User: A tryptophan sits in a loop at this site on the Deinococcus alkyl hydroperoxide reductase/thiol-specific antioxidant protein. How does a 71-residue minibinder meet it?

Target: MLSTLVALTALQVAPPLRVRDDAGRARLVKPTTRPLLLSFWATWCPPCREELPRLAEAARGGRVQVLAVNYGESPAQVRAYLKRAGLGALPVAFAGPAELNAWPLPGLPASALVDTRGALKAVQYGPLGAAQLKRWLDALPR

Starting binder: NYITREQMDEMLRFMRKMFQKLNRAKNRARRTGSEADRREFKKVFREHEKYFRKYPKAYEKFKEQEEAAAQ

Predicted starting complex, target first:
Amino acid sequence: MLSTLVALTALQVAPPLRVRDDAGRARLVKPTTRPLLLSFWATWCPPCREELPRLAEAARGGRVQVLAVNYGESPAQVRAYLKRAGLGALPVAFAGPAELNAWPLPGLPASALVDTRGALKAVQYGPLGAAQLKRWLDALPR
Amino acid sequence: NYITREQMDEMLRFMRKMFQKLNRAKNRARRTGSEADRREFKKVFREHEKYFRKYPKAYEKFKEQEEAAAQ
């Protein structure tokens, strides 16, 4: 019997993530030329709201593509909130239970880092603090 | 304490059901604007938070166990 060593080197591929734009058009989320930082949030989630400015900063920094995936709220509600918060430029998309069937979401907030090959490099359930986000970004290749 | 794969899967199913219930309660409260629905949302929010607060550490422990078993 030959040994089965494959499990020791397995890469984890990020689950498929379907989202909707403001018009309700579905798309599959894929990284492109930069790693993808996903943040799952809702306007009624206080620790989610506290993280959004850091996500906007990370998006401007150019090391990652950022997508703030709003859970279960309408685009109009979310856009009004973001405008009031001064975060109108934050990249957002929309999803509910049907879109997130393959993506285990036990609660909010949750964050994930996906590399350019689609591998799931890191996951944080619960708040993602500034120090942890910095560690994720510092670990990215140049 | 050791967490089996079956226990972790059950925890995730439970948390997802509670989270979906929370989302429905929030949407109803927004839609109706009624005080009763707002109180129900706050109750369901507190219940979900009670369990979800523990989920990150349970998940981290389960992942550490998987890594150790793969050695």

Expert: The binder's F19, L22, K26 and F45 rest against that tryptophan, target W44. Binder L12, M15, F19, F52 and Y55 surround target P106, while Y55, P56 and Y59 meet target Y125. All structures and outcomes here are computed, not measured.

User: What about L12P, R16M and L22F? L12 lies against target P104 and P106, R16 grazes N101, and L22 touches W44.

Expert: This mutant is far less likely to bind, by the model, and has no reliable placement. Proline may disrupt the first helix, though no substitution is isolated.

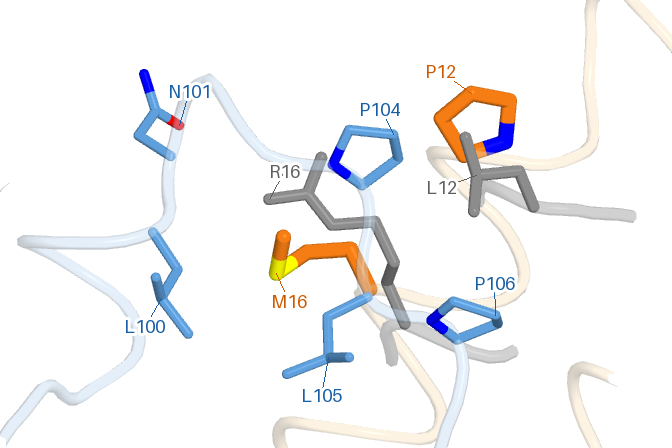
L12P and R16M on the parent pose near target N101, P104 and P106, with old side chains gray, new ones orange and the target blue. In every panel, a dashed line is a polar contact in that particular model; the text counts only contacts that most of the models share.

User: And L12S, F19L and F52I? All three old residues touch target P106, and F19 also reaches W44 and Y71.

Expert: The mutant underperforms in silico. It docks differently, with S12 on target Y71 and neither L19 nor I52 in lasting contact. Shrinking several hydrophobic residues together may loosen the original fit.

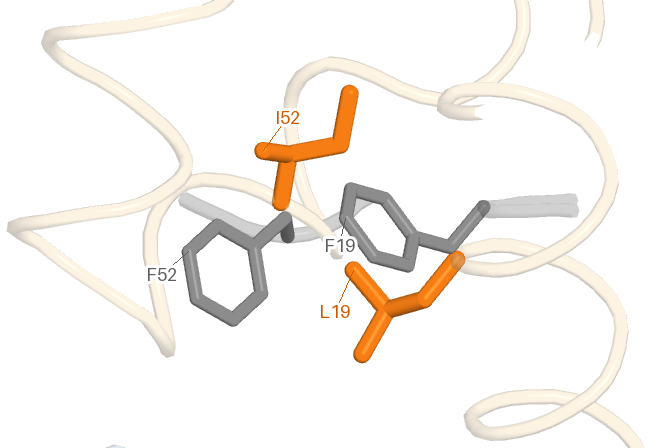
F19L and F52I, with the old binder overlaid on the new pose.

User: What does P56L do, where proline rests on target Y125?

Expert: The modelled interface improves, making this the parent sequence. L56 touches Y125 and G126, and binder D9, L12 and R13 pick up target L5 or V6. Removing proline may let the second helix settle better.

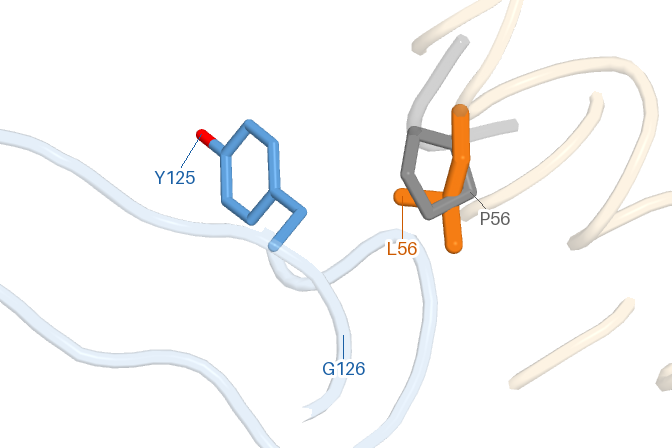
P56L beside target Y125 and G126.

User: How about D9H, F19Y and L56F? D9 touches target V6, F19 spans W44 to L108, and L56 meets Y125 and G126.

Expert: They are expected to reduce affinity sharply. In a different pose, H9 disengages, F56 lands on target W44, and Y19 moves to Y125 and hydrogen-bonds to the L108 backbone. Larger side chains may not fit the original arrangement.

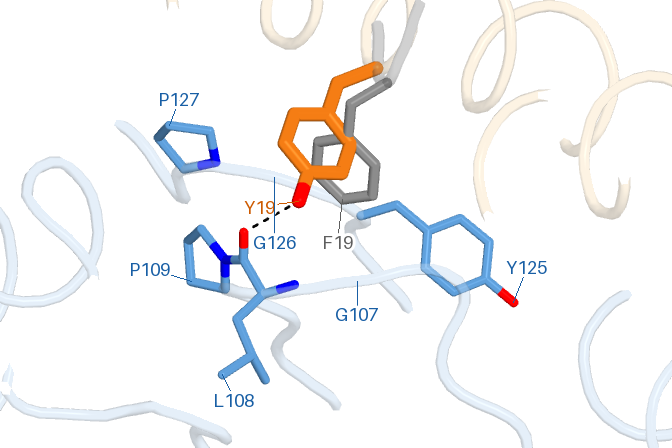
F19Y near target L108 and Y125, with the old binder overlaid on the new pose.

User: And L12V alone? The leucine contacts target L5, V6, P104 and P106.

Expert: It is predicted to be very harmful, leaving no trustworthy pose. Valine is probably too short to bridge those two stretches of target, and it favors helices less.

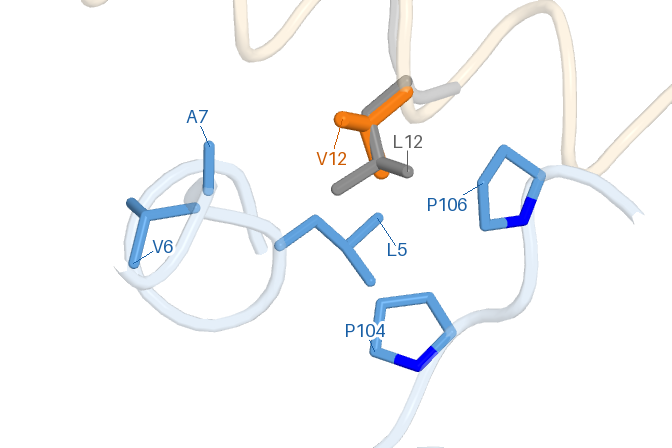
L12V on the parent pose near target L5, V6, P104 and P106.

User: What of M8L, Y55Q and F62Y? M8 brushes target A7, Y55 covers P106 and Y125, and F62 touches T9.

Expert: The modelled interface deteriorates. The binder sits differently, with none of the new residues in stable contact. Losing the ring at 55 is one plausible cause.

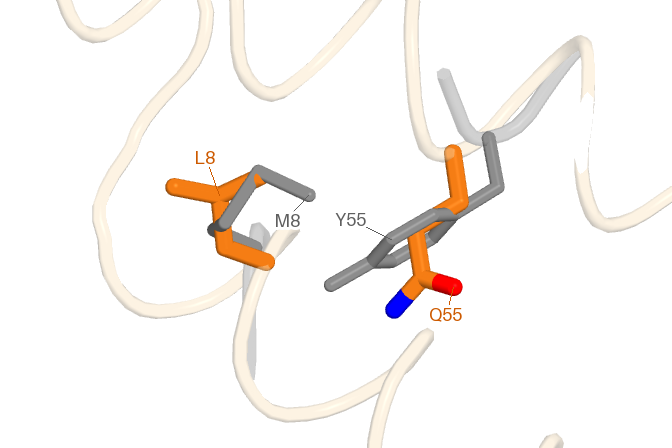
Y55Q and M8L, with the old binder overlaid on the new pose.

User: Take R16K, R30E and F52W. R16 hydrogen-bonds to target N101, R30 skims E73 and Q77, and F52 lies on P106, G107 and G126.

Expert: This mutant underperforms badly in silico. K16 and W52 bond to the backbones of target N101 and L108 respectively, but E30 disengages and contacts with L5 and V6 disappear. The bulky tryptophan may displace the binder, or target E73 may repel E30.

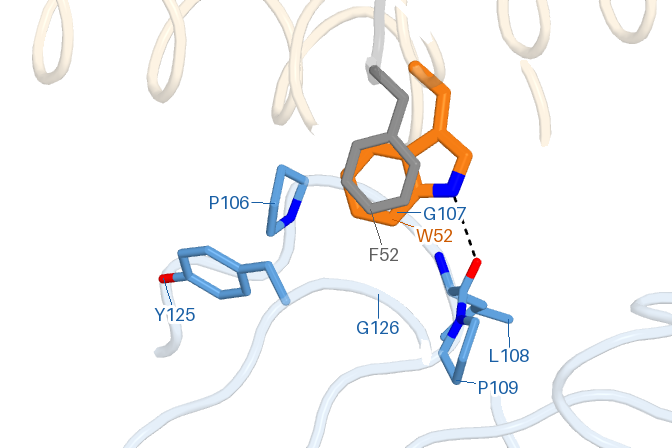
F52W near target P106, G107 and L108.

User: And Y59F? The tyrosine rests on target Y125 and hydrogen-bonds to the L8 backbone.

Expert: The mutant is much less likely to bind, by the model. F59 keeps Y125, but the pose shifts and contacts with target L5 and V6 vanish. Only a hydroxyl is removed, so its bond probably secures the target's N-terminal segment.

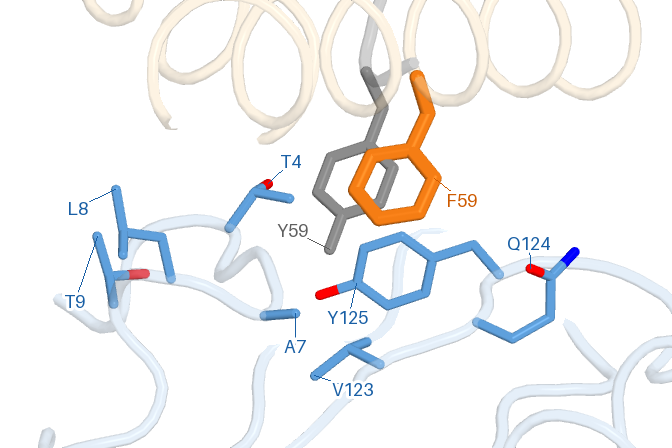
Y59F near target L8 and Y125.

User: What about R5H, where arginine just grazes target V6 and A7?

Expert: It is predicted to be harmless, and the parent sequence stays. H5 makes no lasting contact. Binder M8 gains target A7 while E66 loses its bond to T9, apparently an even trade.

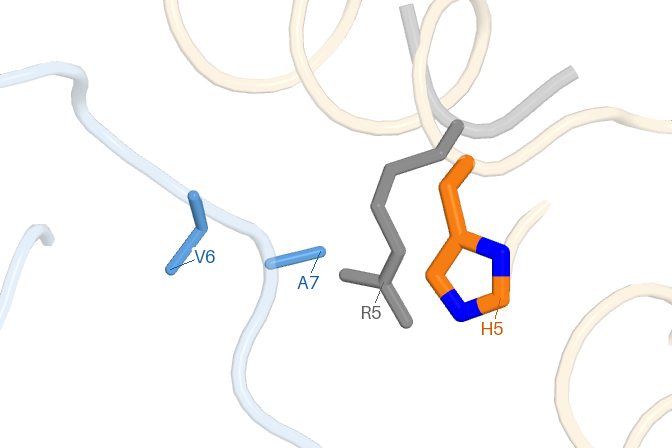
R5H beside target V6 and A7.

User: And R5Y, L22Y and K63Y? R5 brushes target V6 and A7, L22 touches W44, and K63 skims V123.

Expert: They are expected to reduce affinity greatly, and no dependable pose emerges. Both mutants with an aromatic residue at 22 fare this way, suggesting crowding beside W44, but each carries other substitutions.

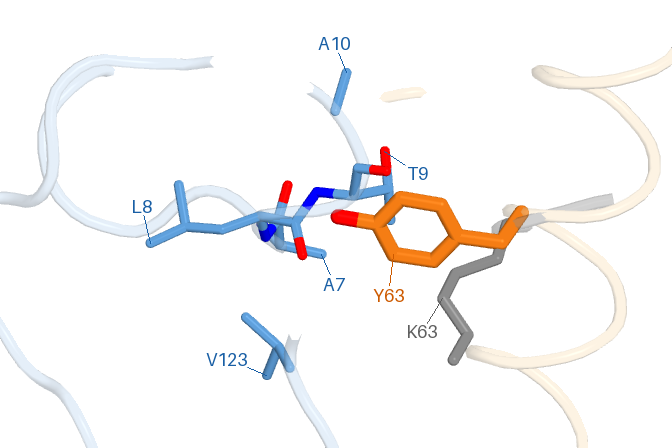
K63Y on the parent pose near target T9 and V123.

User: How do L12I, F45Y and F52L fare? L12 bridges target V6 and P106, F45 touches W44, and F52 spans P106 to G126.

Expert: The mutant performs about the same in silico and is not kept. I12 still bridges, Y45 only brushes W44, and L52 retains just P106. New bonds from binder R13 and R16 to the target backbone may offset the thinner packing.

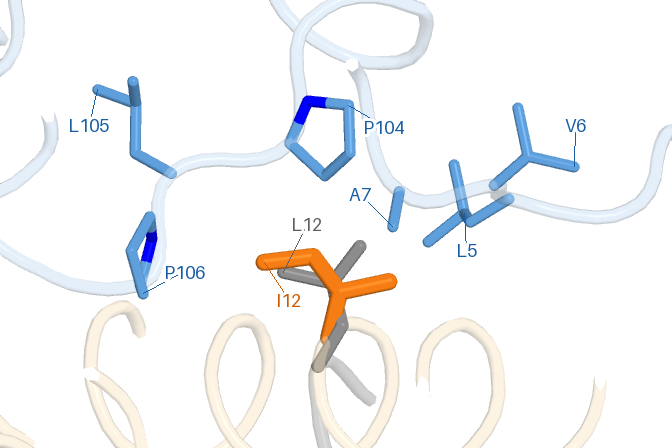
L12I near target V6, A7, P104 and P106.

User: What about M15A, R16A and L56Q? M15 touches target P106, R16 bonds to N101, and L56 meets Y125 and G126.

Expert: The mutant outperforms in silico and becomes the parent sequence. A15 and Q56 keep those contacts, A16 gives up the bond, and binder R13 gains target S3 and a bond to the L5 backbone. The alanines may permit a closer approach, though credit cannot be divided.

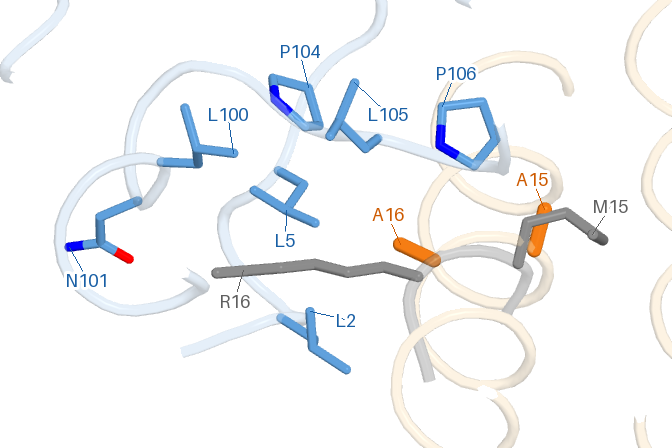
R16A and M15A near target L5, N101 and P106.

User: And D9P? The aspartate touches target V6 and bonds to the A7 backbone.

Expert: The modelled interface deteriorates. P9 only grazes target S3, and binder R5, M8 and L12 lose contacts with V6 or A7. Proline cannot make the side-chain bond and probably distorts the helix.

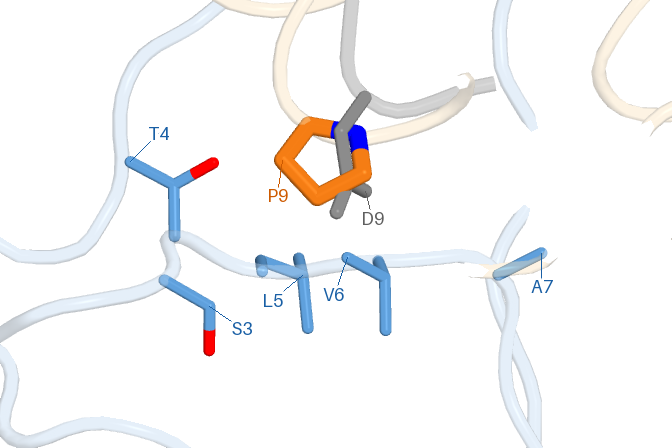
D9P near target S3, V6 and A7.

User: What of F19R, Y59W and E66G? F19 sits among target W44, Y71 and L108, Y59 bonds to L8, and E66 brushes T9.

Expert: They are predicted to be severely harmful, with no credible docking. Likely causes include placing a charge in a hydrophobic pocket and losing the hydroxyl at 59.

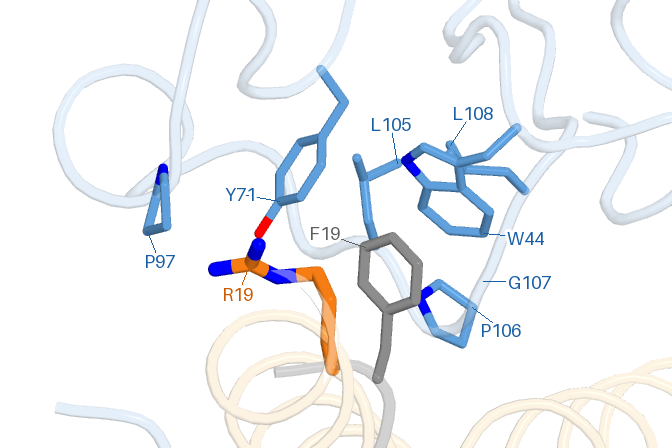
F19R on the parent pose near target W44, Y71 and L108.

User: And L12Y, R13E and R30E? L12 bridges target L5 and P106, R13 bonds to the L5 backbone, and R30 bonds to Q77.

Expert: This mutant is less likely to bind, by the model. Y12 keeps P106 and bonds to the P104 backbone, but both glutamates disengage. The charge reversals may cost more than that bond provides.

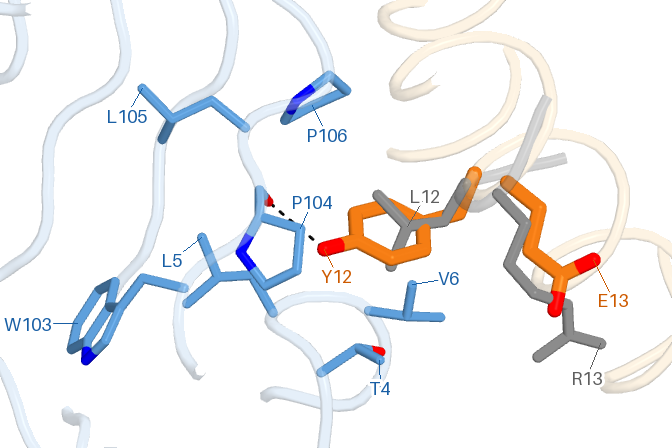
L12Y and R13E near target L5, V6, P104 and P106.

User: How about F19L, Q20R and Y55F? F19 reaches target W44, Y71 and L108, Q20 grazes L2, and Y55 covers P106 and Y125.

Expert: Expected affinity is essentially unchanged, so the parent sequence stands. L19 loses W44 and P106 but keeps Y71, L105, G107 and L108, while R20 meets P97. F55 preserves both contacts, suggesting that its ring matters more than a hydroxyl.

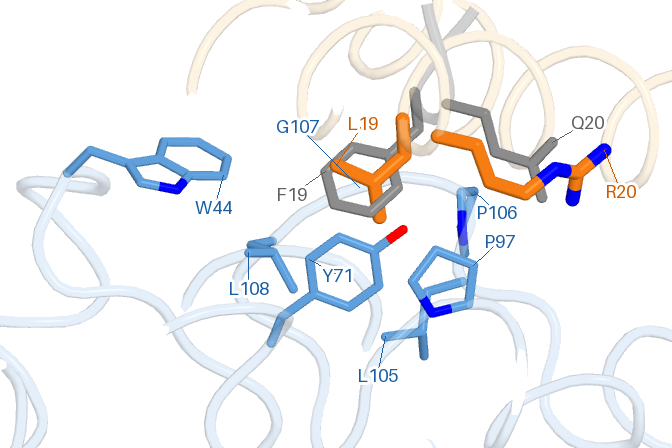
F19L and Q20R near target Y71, P97 and L108.

User: And F19Y, K26H and Y55W? F19 fills the pocket by target Y71, K26 touches W44, and Y55 covers P106 and Y125.

Expert: The modelled interface deteriorates steeply. H26 and W55 keep their partners, while Y19 loses L105 and P106, and some contacts with the target's N-terminus go. A buried hydroxyl may be costly, but the contacts do not fully explain the drop.

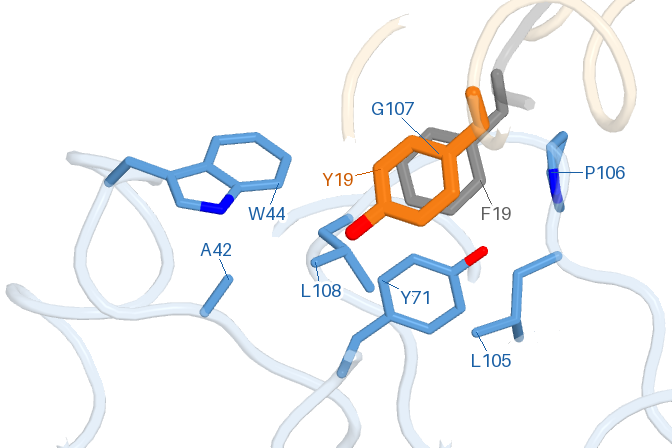
F19Y near target W44, Y71 and L108.

User: What about F19L, N23A and A70S? F19 and N23 both touch target Y71, while A70 has no regular partner.

Expert: They are expected to enhance affinity and are carried forward. L19 and A23 keep Y71. Binder Q20 gains target P97, N27 bonds to the G72 backbone, and R30 forms a salt bridge with E73. Smaller side chains may let the helix lie closer, though none is tested alone.

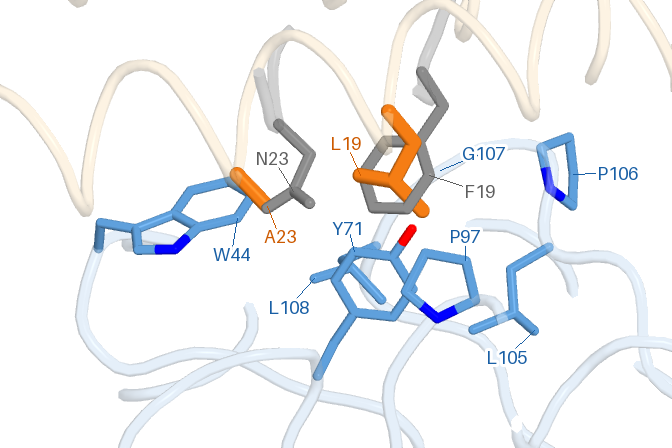
F19L and N23A near target Y71, P97 and L108.

User: Which design is best overall?

Expert: That last mutant, which far outperforms the start in silico and has a confidently modelled interface. It carries M15A, R16A, F19L, N23A, P56Q and A70S.

Final binder: NYITREQMDEMLRFAAKMLQKLARAKNRARRTGSEADRREFKKVFREHEKYFRKYQKAYEKFKEQEEAASQ

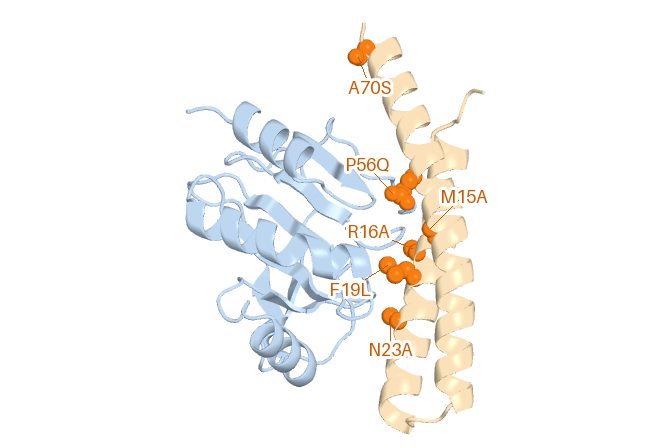
The final complex, with the target pale blue, the binder pale orange and side chains differing from the start as orange spheres.

User: What does this target want from a binder?

Expert: The predictions favor hydrophobic cover around target P106: leucine or perhaps isoleucine at binder position 12, leucine or phenylalanine at 19, phenylalanine at 52, and a phenyl-sized ring at 55. Binder L22, K26, F41 and F45 surround target W44. Y59 needs its hydroxyl for the target's L8 backbone, and D9 and R13 help hold the same segment. Alanines suit 15, 16 and 23, at least in combination, and arginine at 30 complements target E73 and Q77.

The predictions disfavor proline at 9 or 56, valine at 12 and phenylalanine at 59. Less certainly, since these come only with other substitutions, they argue against proline at 12, tyrosine or arginine at 19, aromatics at 22, tryptophan at 52 or 55, and glutamate at 13 or 30.